# Designing an antibody against a Mycolicibacterium ANTAR domain protein

The target is an ANTAR domain-containing protein from Mycolicibacterium mucogenicum: MTLAAHAAIGLANARRGDELQSALASRDIIGQAKGILMERFNVPVGAAFTMLTKLSQELNIPLYEVARKLIFEEHPPK

The starting antibody Fv, with its heavy chain (HC) and light chain (LC) each numbered sequentially: VH: QVQLVESGGGLVKPGGSLRLSCVSSGFTLDDAAISWVRQAPGGGLEWVANIFVELGIAYYVDSVKGRFTSSRDNTKNSLFLQLNSLRAEDTGIYYCTRTYKAIDNWGQGTLVTVSS VL: DVVLTQSPLSLPVILGQPASISCRSSQSLLDSNGKTYLNWFQQRPGQSPRRLIYKASNRDSGVPERFSGSGSGTDFTLEISRVEAEDVGIYYCMQSIEIPYTFGQGTKVEIK

Predicted complex (target, then binder):
């Protein structure tokens, strides 16, 4: 296997790892945002998720971005 | 103590505009979601909007979407609701409310009358 | 949207006697988490509404013990065990099982 082939395999593995980490982080952020909405509005998780998806559609921004704004602007990171 | 005070209501013709204001005390406006609830002349209550004040993101019910928009003035601890293209069915008393474990605090209300 | 239907719409009451207000939902307000998302509000004459009951049966802070909420699924009741003069006003149920929140049409309580 050539040096170029080893490098290509390493880049593909690193890219796959980054995509997985990003997906997990997005799920965490969306989960936290649902929790905030459930507490604030005293609604079940389904209603909280509907709020997020409707805001995402109305604002034309990704769901995780709505969730990030709720978390970091209502609960700033340490 | 938590207090909300609305103002800016009045008499307008159909198609007209008003800007409602909500001024808070006893809590940080940036830490809250503010809802607008209106009460029709017959007494019926309708939740029409929710604003995440510090985020500048708002959720509107379909009947007012595209006509009502929220804005804020952090220096005055004020939230504004711009009412455009007003219709007769928008007539009512408009309350700003704090949404903290559902609606928990209500202002005194401001009357909006849309009539020819 | 969830439709809430209150009955009666007008309720004449006698001081010191019990009173009961019904709220029926077009769909279940019971979530899979076992909690019921119905709320009750009171609006005294000339005042803004205030919350009495949340999650069907929990009294809000400062609400007298004579107020109690009950029910499950689609049928709910607000009870006043002994009516007092300050209990006059309009009572609303509100669902929080979904967004937007929706209200019943109100029940006006008056002293006979």
């Amino acid at each position: 296997m050539t040096l170029a082939a080893h490098a290509a395999i390493g880049l593909a593995n690193a890219r796959r790892g980054d995509e997985l980490q990003s997906a997990l982080a997005s799920r965490d952020i969306i989960g936290q945002a649902k929790g905030i909405l459930m507490e604030r509005f005293n609604v079940p998780v389904g209603a909280a998720f509907t709020m997020l998806t409707k805001l995402s559609q109305e604002l034309n921004i990704p769901l995780y971005e709505v969730a990030r704004k709720l978390i970091f602007e209502e609960h700033p990171p340490k | 103590q938590v207090q909300l005070v609305e103002s800016g209501g009045g008499l307008v013709k159909p198609g007209g505009s008003l800007r409602l204001s909500c001024v808070s005390s006893g809590f940080t406006l940036d830490d809250a979601a503010i809802s607008w609830v209106r009460q029709a002349p017959g007494g019926g209550l309708e939740w029409v909007a929710n604003i995440f004040v510090e985020l500048g993101i708002a959720y509107y019910v379909d009947s007012v979407k595209g006509r009502f928009t929220s804005s804020r003035d952090n220096t005055k601890n004020s939230l504004f609701l711009q009412l455009n293209s007003l219709r007769a069915e928008d007539t009512g008393i408009y309350y700003c409310t704090r949404t903290y474990k559902a609606i928990d605090n209500w202002g005194q209300g401001t009357l909006v009358t849309v009539s020819s | 949207d969830v439709v809430l239907t209150q009955s009666p719409l007008s309720l004449p009451v006698i001081l010191g006697q019990p009173a009961s207000i019904s709220c029926r939902s077009s769909q279940s307000l019971l979530d899979s988490n076992g909690k019921t998302y119905l709320n009750w509000f009171q609006q005294r004459p000339g005042q803004s509404p205030r919350r009495l009951i949340y999650k069907a049966s929990n009294r809000d802070s400062g609400v007298p013990e004579r107020f109690s909420g009950s029910g499950s699924g689609t049928d709910f009741t607000l009870e006043i065990s002994r009516v007092e003069a300050e209990d006059v006003g309009i009572y609303y149920c509100m669902q929080s099982i979904e967004i937007p929140y929706t209200f019943g049409q109100g029940t006006k309580v008056e002293i006979k």

Every structure and outcome here is a computed prediction, and none rests on a binding measurement.

Step 1. What happens with HC Phe52Leu/Leu55Trp and LC Ser96Arg? Prediction: the design ranks far worse, with no reliable placement on the target. In the starting model, HC Phe52 rests against target Leu37, Phe41 and Leu70, HC Leu55 meets target Lys69, Leu70 and Glu73, and LC Ser96 hydrogen-bonds to the backbone of target Asn42. Removing a ring while enlarging two other side chains may spoil this fit.

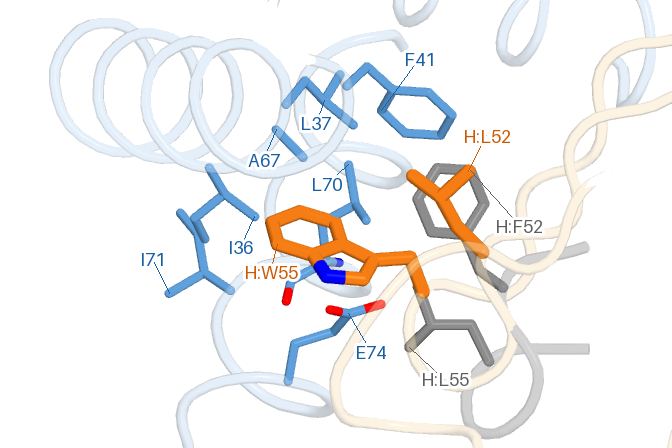
HC Phe52Leu/Leu55Trp laid onto the earlier pose near target Leu37, Phe41 and Leu70, with old side chains gray, new ones orange and target residues blue. The close-ups each come from a single predicted structure, whose polar contacts are dashed; some don't hold up in repeat predictions, and the text doesn't count them.

Step 2. How does HC Ile57Val fare together with LC Tyr101Arg? Prediction: the pair is very harmful, and the binding pose becomes uncertain. HC Ile57 touches target Leu55, Leu59 and Lys69, while LC Tyr101 both lies against target Phe41 and hydrogen-bonds to its backbone. Valine has less reach, and arginine brings a charge beside a hydrophobic ring. Either could be responsible.

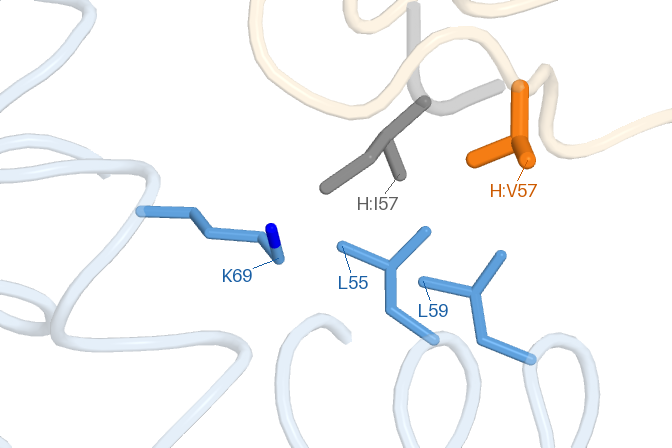
HC Ile57Val with target Leu55, Leu59 and Lys69.

Step 3. What does HC Asp31Leu/Ala33Met/Ala102Lys do? Prediction: it ranks far below the running best, without a dependable pose. All three original residues sit by target Arg40: Asp31 grazes it, Ala33 lies against it, and Ala102 forms a backbone-to-backbone hydrogen bond with it. Removing an acid and adding a base around an arginine is plausibly unfavorable.

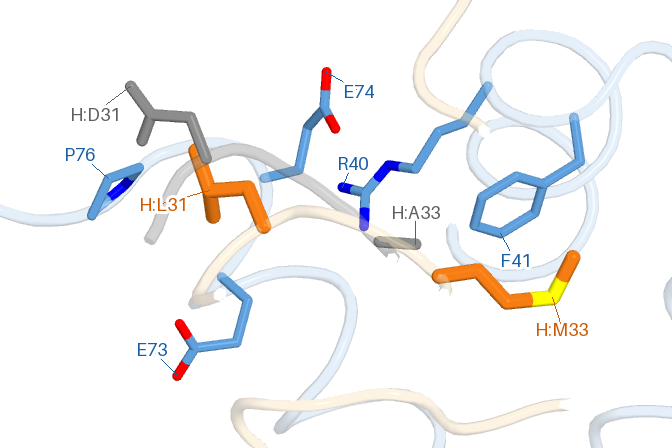
HC Asp31Leu/Ala33Met with target Arg40, Phe41 and Glu73.

Step 4. What comes of HC Phe52Met/Leu55Phe/Tyr59Phe? Prediction: these substitutions are strongly harmful, leaving the complex ill defined. They rework the loop that covers target Leu37, Phe41, Leu55 and Leu70, including HC Tyr59, which contacts target Lys54 and Leu55. All the replacements are hydrophobic, which suggests that hydrophobicity is not enough here and that shape matters too.

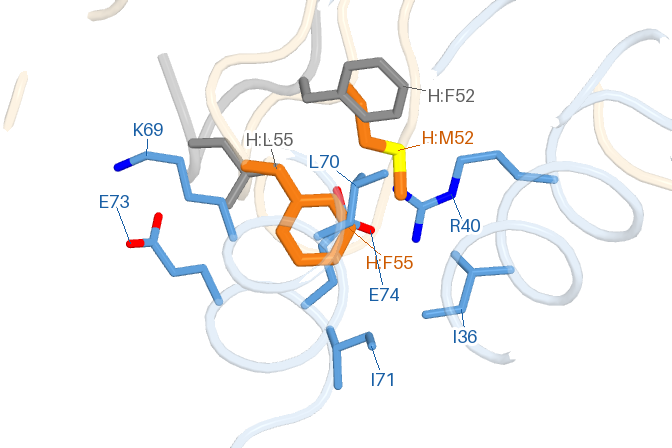
HC Phe52Met/Leu55Phe laid onto the earlier pose near target Arg40, Lys69 and Leu70.

Step 5. What is the effect of HC Phe52Gly with LC Tyr37Ile? Prediction: the design ranks much worse and finds no convincing docking position. Glycine removes the HC ring that meets target Leu37, Phe41 and Leu70, and isoleucine replaces the LC ring spanning target Asn42, Val43 and Pro44. The combination probably gives up too much contact surface.

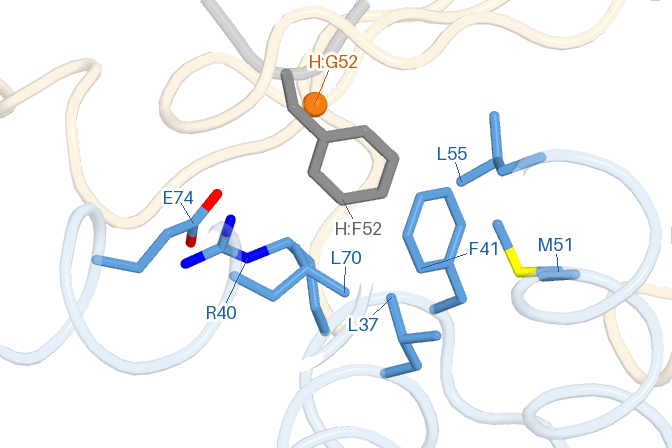
HC Phe52Gly laid onto the earlier pose near target Leu37, Phe41 and Leu70.

Step 6. Where does HC Asp31Trp/Ala32Glu/Thr99Asp rank? Prediction: it ranks far worse, and its placement is unresolved. HC Asp31 and Ala32 only brush target Arg40, whereas HC Thr99 sits against both Arg40 and Phe41. Acids might seem natural partners for arginine, but an aspartate close to the phenylalanine could pay heavily for losing its surrounding water.

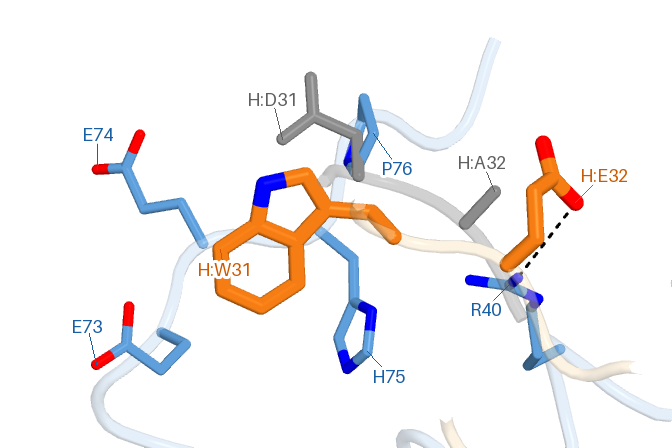
HC Asp31Trp/Ala32Glu with target Arg40, Glu73 and Glu74.

Step 7. How about HC Asp31Leu/Ala102Lys with LC Ser96Thr? Prediction: the set is very harmful, with no trustworthy pose. The two HC substitutions from step 3 again make the surroundings of target Arg40 more positive. Threonine keeps a hydroxyl where LC Ser96 bonds to the backbone of target Asn42, but adds a methyl group, whose effect cannot be separated out.

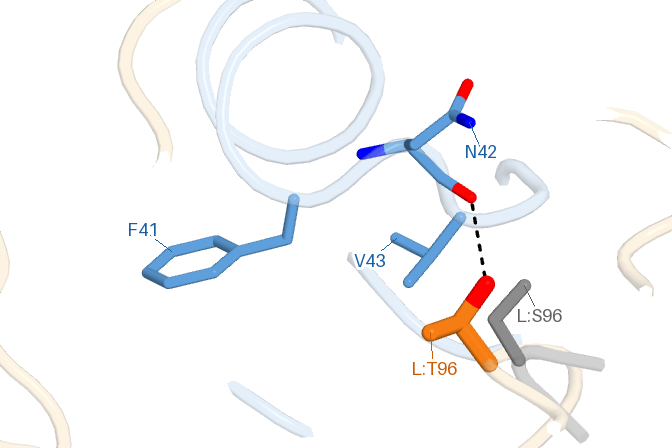
LC Ser96Thr with target Phe41, Asn42 and Val43.

Step 8. What follows from HC Thr99Met and LC Tyr101Phe? Prediction: the design drops far behind the running best, and the model cannot place it with confidence. Both positions touch target Phe41. Phenylalanine keeps the LC ring but lacks the hydroxyl that can bond to the target backbone, and methionine may crowd the space that threonine fills.

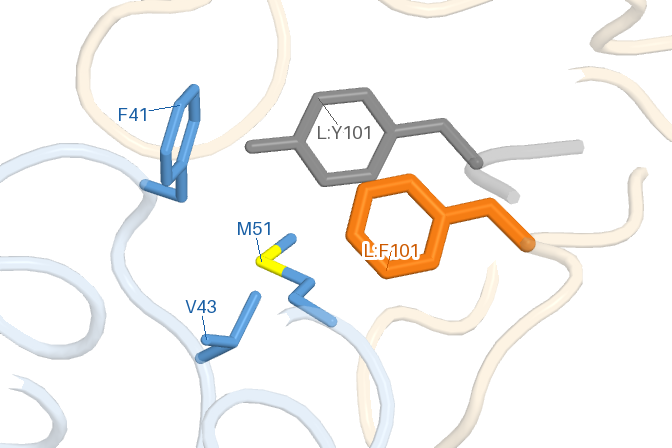
LC Tyr101Phe with target Phe41, Val43 and Met51.

Step 9. How does HC Leu55Gly/Thr99Leu compare? Prediction: it ranks worse. Glycine gives up the contacts with target Lys69, Leu70 and Glu73, and HC Leu99 only skims target Arg40 and Phe41. HC Lys101 and Ala102 lose their backbone hydrogen bonds to target Arg40, and HC Ile57 leaves target Leu59. Gains elsewhere, including HC Tyr100 against target Arg40 and an LC Asn39 hydrogen bond to target Asn42, apparently do not compensate.

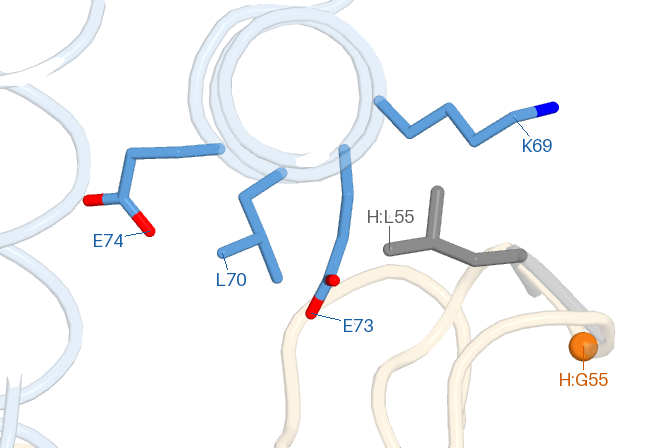
HC Leu55Gly with target Lys69, Leu70, Glu73 and Glu74.

Step 10. What happens when HC Glu54Asp/Ala102Lys joins LC Ser96Thr? Prediction: the combination is severely harmful, and no clear pose emerges. HC Glu54 touches target Glu73 and lies near target Glu74, and aspartate shortens the side chain while keeping that like charge. HC Ala102Lys has now appeared in steps 3, 7 and 10, making it a suspect, though it is never tested alone.

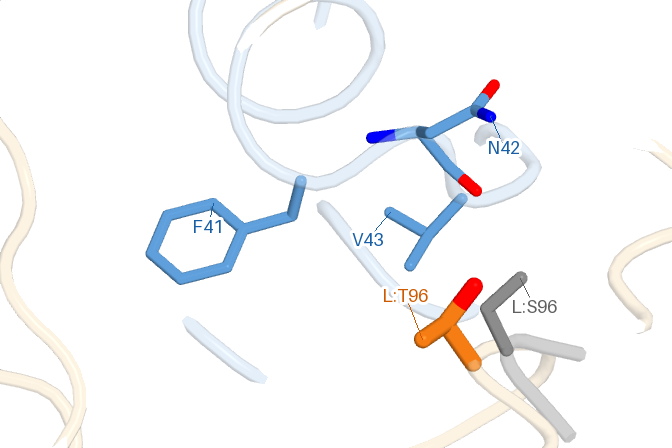
LC Ser96Thr laid onto the earlier pose near target Phe41, Asn42 and Val43.

Step 11. What do HC Ala32Thr and LC Ile97Leu bring? Prediction: they rank much worse, with the docking left in doubt. HC Ala32 makes only a glancing contact with target Arg40, and LC Ile97 rests on target Pro44. Both changes are chemically modest, and the contacts do not explain so large a fall.

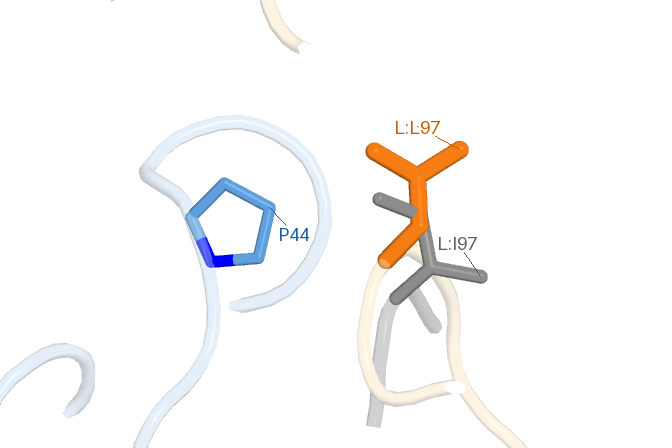
LC Ile97Leu with target Pro44.

Step 12. What is the result of HC Phe52Trp/Leu55Phe? Prediction: the pair is highly harmful and yields no credible arrangement of the complex. Both original side chains contact target Leu70, and both replacements are larger. Two bulkier rings may not fit together over this patch.

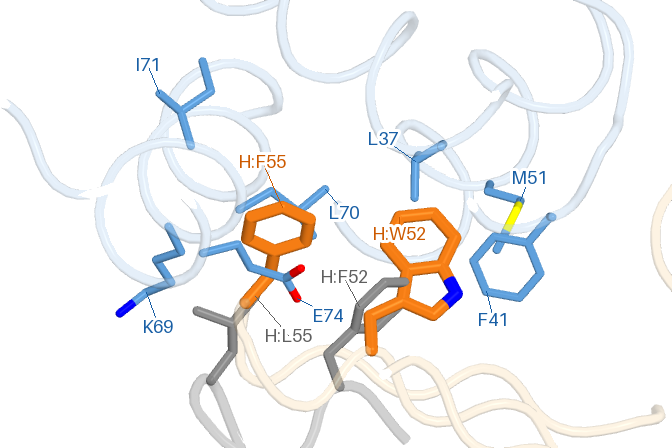
HC Phe52Trp/Leu55Phe laid onto the earlier pose near target Leu37, Phe41 and Leu70.

Step 13. How does HC Leu55Ile/Thr99Ile perform? Prediction: it ranks far worse, without a settled pose, so the starting design remains the running best. Isoleucine moves the branch point of HC Leu55, beside target Leu70, and replaces the hydroxyl of HC Thr99, beside target Arg40 and Phe41. One or both sites may be sensitive to exact shape.

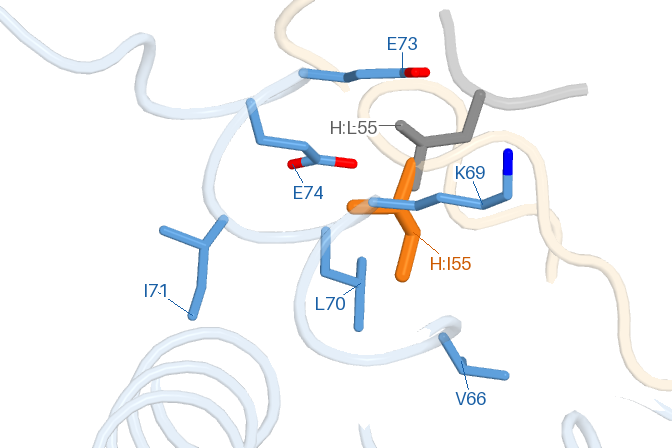
HC Leu55Ile laid onto the earlier pose near target Lys69, Leu70 and Glu73.

Step 14. What happens with HC Ala33Lys and LC Tyr37Trp/Ser96Thr? Prediction: the set is helpful and becomes the running best. HC Lys33 reaches target Phe41, lying against it and hydrogen-bonding to its backbone, where alanine met Arg40. LC Trp37 covers target Asn42, Val43 and Pro44 with a broader ring, while LC Thr96 gives up serine's hydrogen bond and just brushes Pro44. The pose shifts: HC Ile57 gains target Met51 and Lys54, and HC Leu55 trades target Lys69 for Pro76, while HC Asn50 leaves target Phe41 and HC Glu54 no longer rests against target Glu73. Lysine's reach and tryptophan's surface are plausible contributors, but neither is isolated.

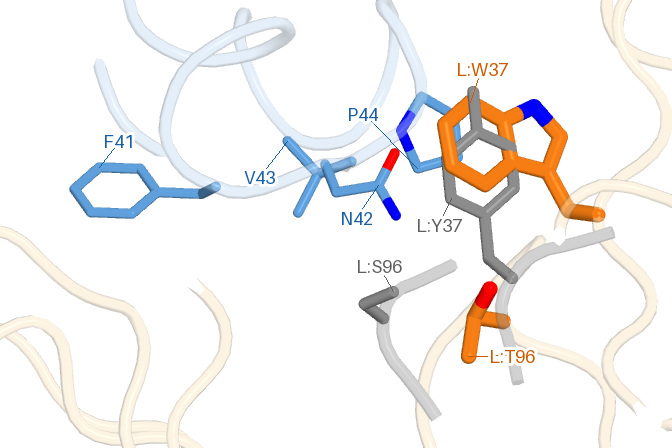
LC Tyr37Trp/Ser96Thr with target Phe41, Asn42, Val43 and Pro44.

Step 15. What does LC Lys55Arg/Ile97Leu do on this background? Prediction: it ranks better, and both substitutions are carried forward. LC Arg55 keeps the hydrogen bond to target Asn42, with a guanidinium group that offers more ways to make it. LC Leu97 sits against target Pro44, which isoleucine hardly reaches in the shifted pose. The gain comes despite HC Leu55 leaving target Pro76 and HC Glu54 approaching the like charge of target Glu73. Ile97Leu also appears in step 11, so its value may depend on the pose or its companions.

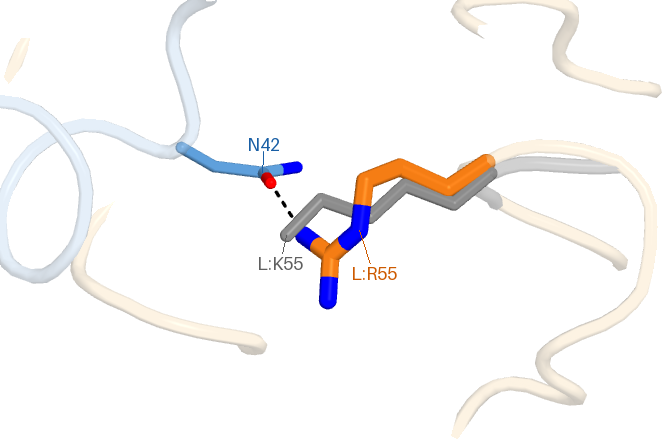
LC Lys55Arg with target Asn42, the old binder laid onto the new pose.

Step 16. How does HC Lys33Tyr/Leu55Met/Gly56Val fare? Prediction: it is very harmful, and confidence in the pose is lost. In the running best, HC Lys33 contacts target Phe41, HC Leu55 lies against target Phe41 and Leu55, and HC Gly56 grazes target Glu58. Tyrosine could crowd Phe41, and valine could strain a loop conformation that glycine permits.

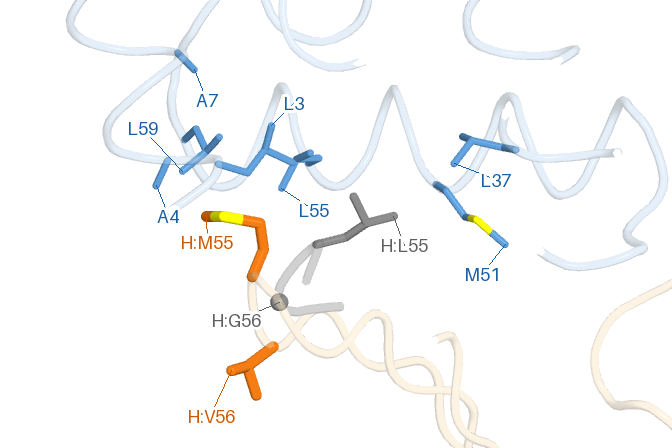
HC Leu55Met/Gly56Val with target Leu37, Met51, Leu55 and Leu59.

Step 17. What is the effect of LC Arg55Lys/Asp60Ser? Prediction: the design ranks worse. Lysine now only grazes target Asn42, losing the hydrogen bond that arginine makes. LC position 60 has no consistent target contact as either aspartate or serine. This points toward arginine suiting position 55 in the current pose, although an indirect effect of Ser60 remains possible.

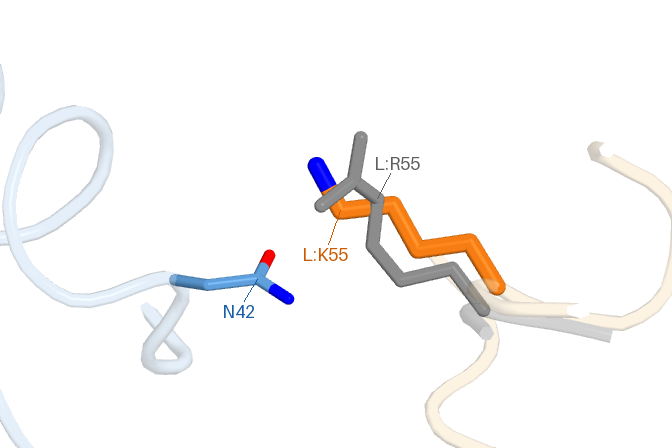
LC Arg55Lys with target Asn42.

Step 18. What comes of HC Phe52Trp with LC Tyr54Phe? Prediction: the pair is strongly harmful. HC Trp52 keeps phenylalanine's contacts with target Phe41 and Met51, and LC position 54 stays at the fringe of target Asn42. However, HC Leu55 loses target Phe41 and HC Tyr59 loses target Met51. The larger ring may displace its neighbors, though the missing LC hydroxyl could also matter.

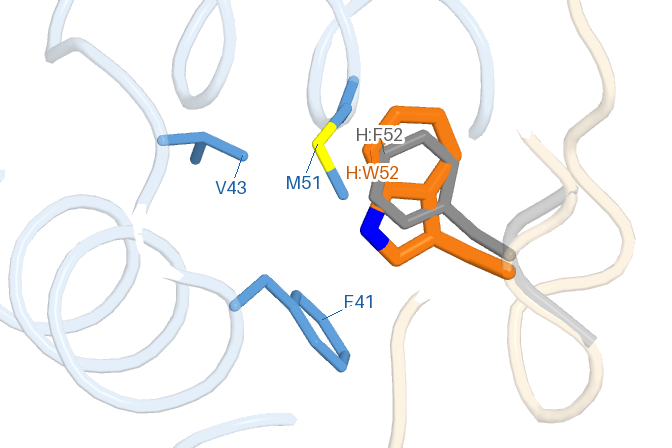
HC Phe52Trp with target Phe41, Val43 and Met51.

The best design overall comes from step 15 and carries HC Ala33Lys and LC Tyr37Trp/Lys55Arg/Ser96Thr/Ile97Leu. It ranks far better than the start, and its predicted interface is moderately confident.

The final sequence: VH: QVQLVESGGGLVKPGGSLRLSCVSSGFTLDDAKISWVRQAPGGGLEWVANIFVELGIAYYVDSVKGRFTSSRDNTKNSLFLQLNSLRAEDTGIYYCTRTYKAIDNWGQGTLVTVSS VL: DVVLTQSPLSLPVILGQPASISCRSSQSLLDSNGKTWLNWFQQRPGQSPRRLIYRASNRDSGVPERFSGSGSGTDFTLEISRVEAEDVGIYYCMQTLEIPYTFGQGTKVEIK

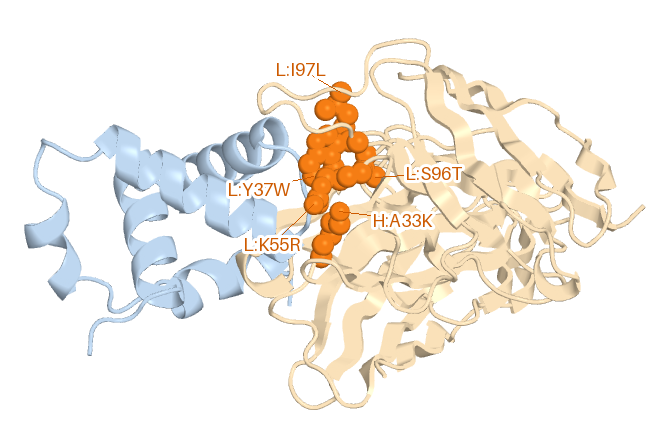
The final complex, with the target pale blue, the binder pale orange and the side chains that differ from the start as orange spheres.

So what does this target want from a binder? The predictions favor a closely fitted hydrophobic cover for target Phe41, Met51 and Leu55, supplied by HC Phe52, Leu55, Ile57 and Tyr59, with the long side chain of HC Lys33 also against Phe41. Along the target's Asn42 to Pro44 loop, they favor a broad ring at LC 37, an arginine at LC 55 to hydrogen-bond with Asn42, and a leucine at LC 97 against Pro44. LC Asn33 extends this contact to target Val45. Target Arg40 is held by a salt bridge from HC Glu54, the side chain of HC Tyr100 and a backbone hydrogen bond from HC Lys101.

The predictions disfavor replacing HC Phe52, Leu55 or Thr99, replacing LC Tyr101, or putting lysine at HC 102, since every design that does so ranks worse. These substitutions always come with others, so the warnings are provisional. Overall, the models favor keeping the hydrophobic HC loop intact while refining the fit around target Phe41, Asn42 and Pro44.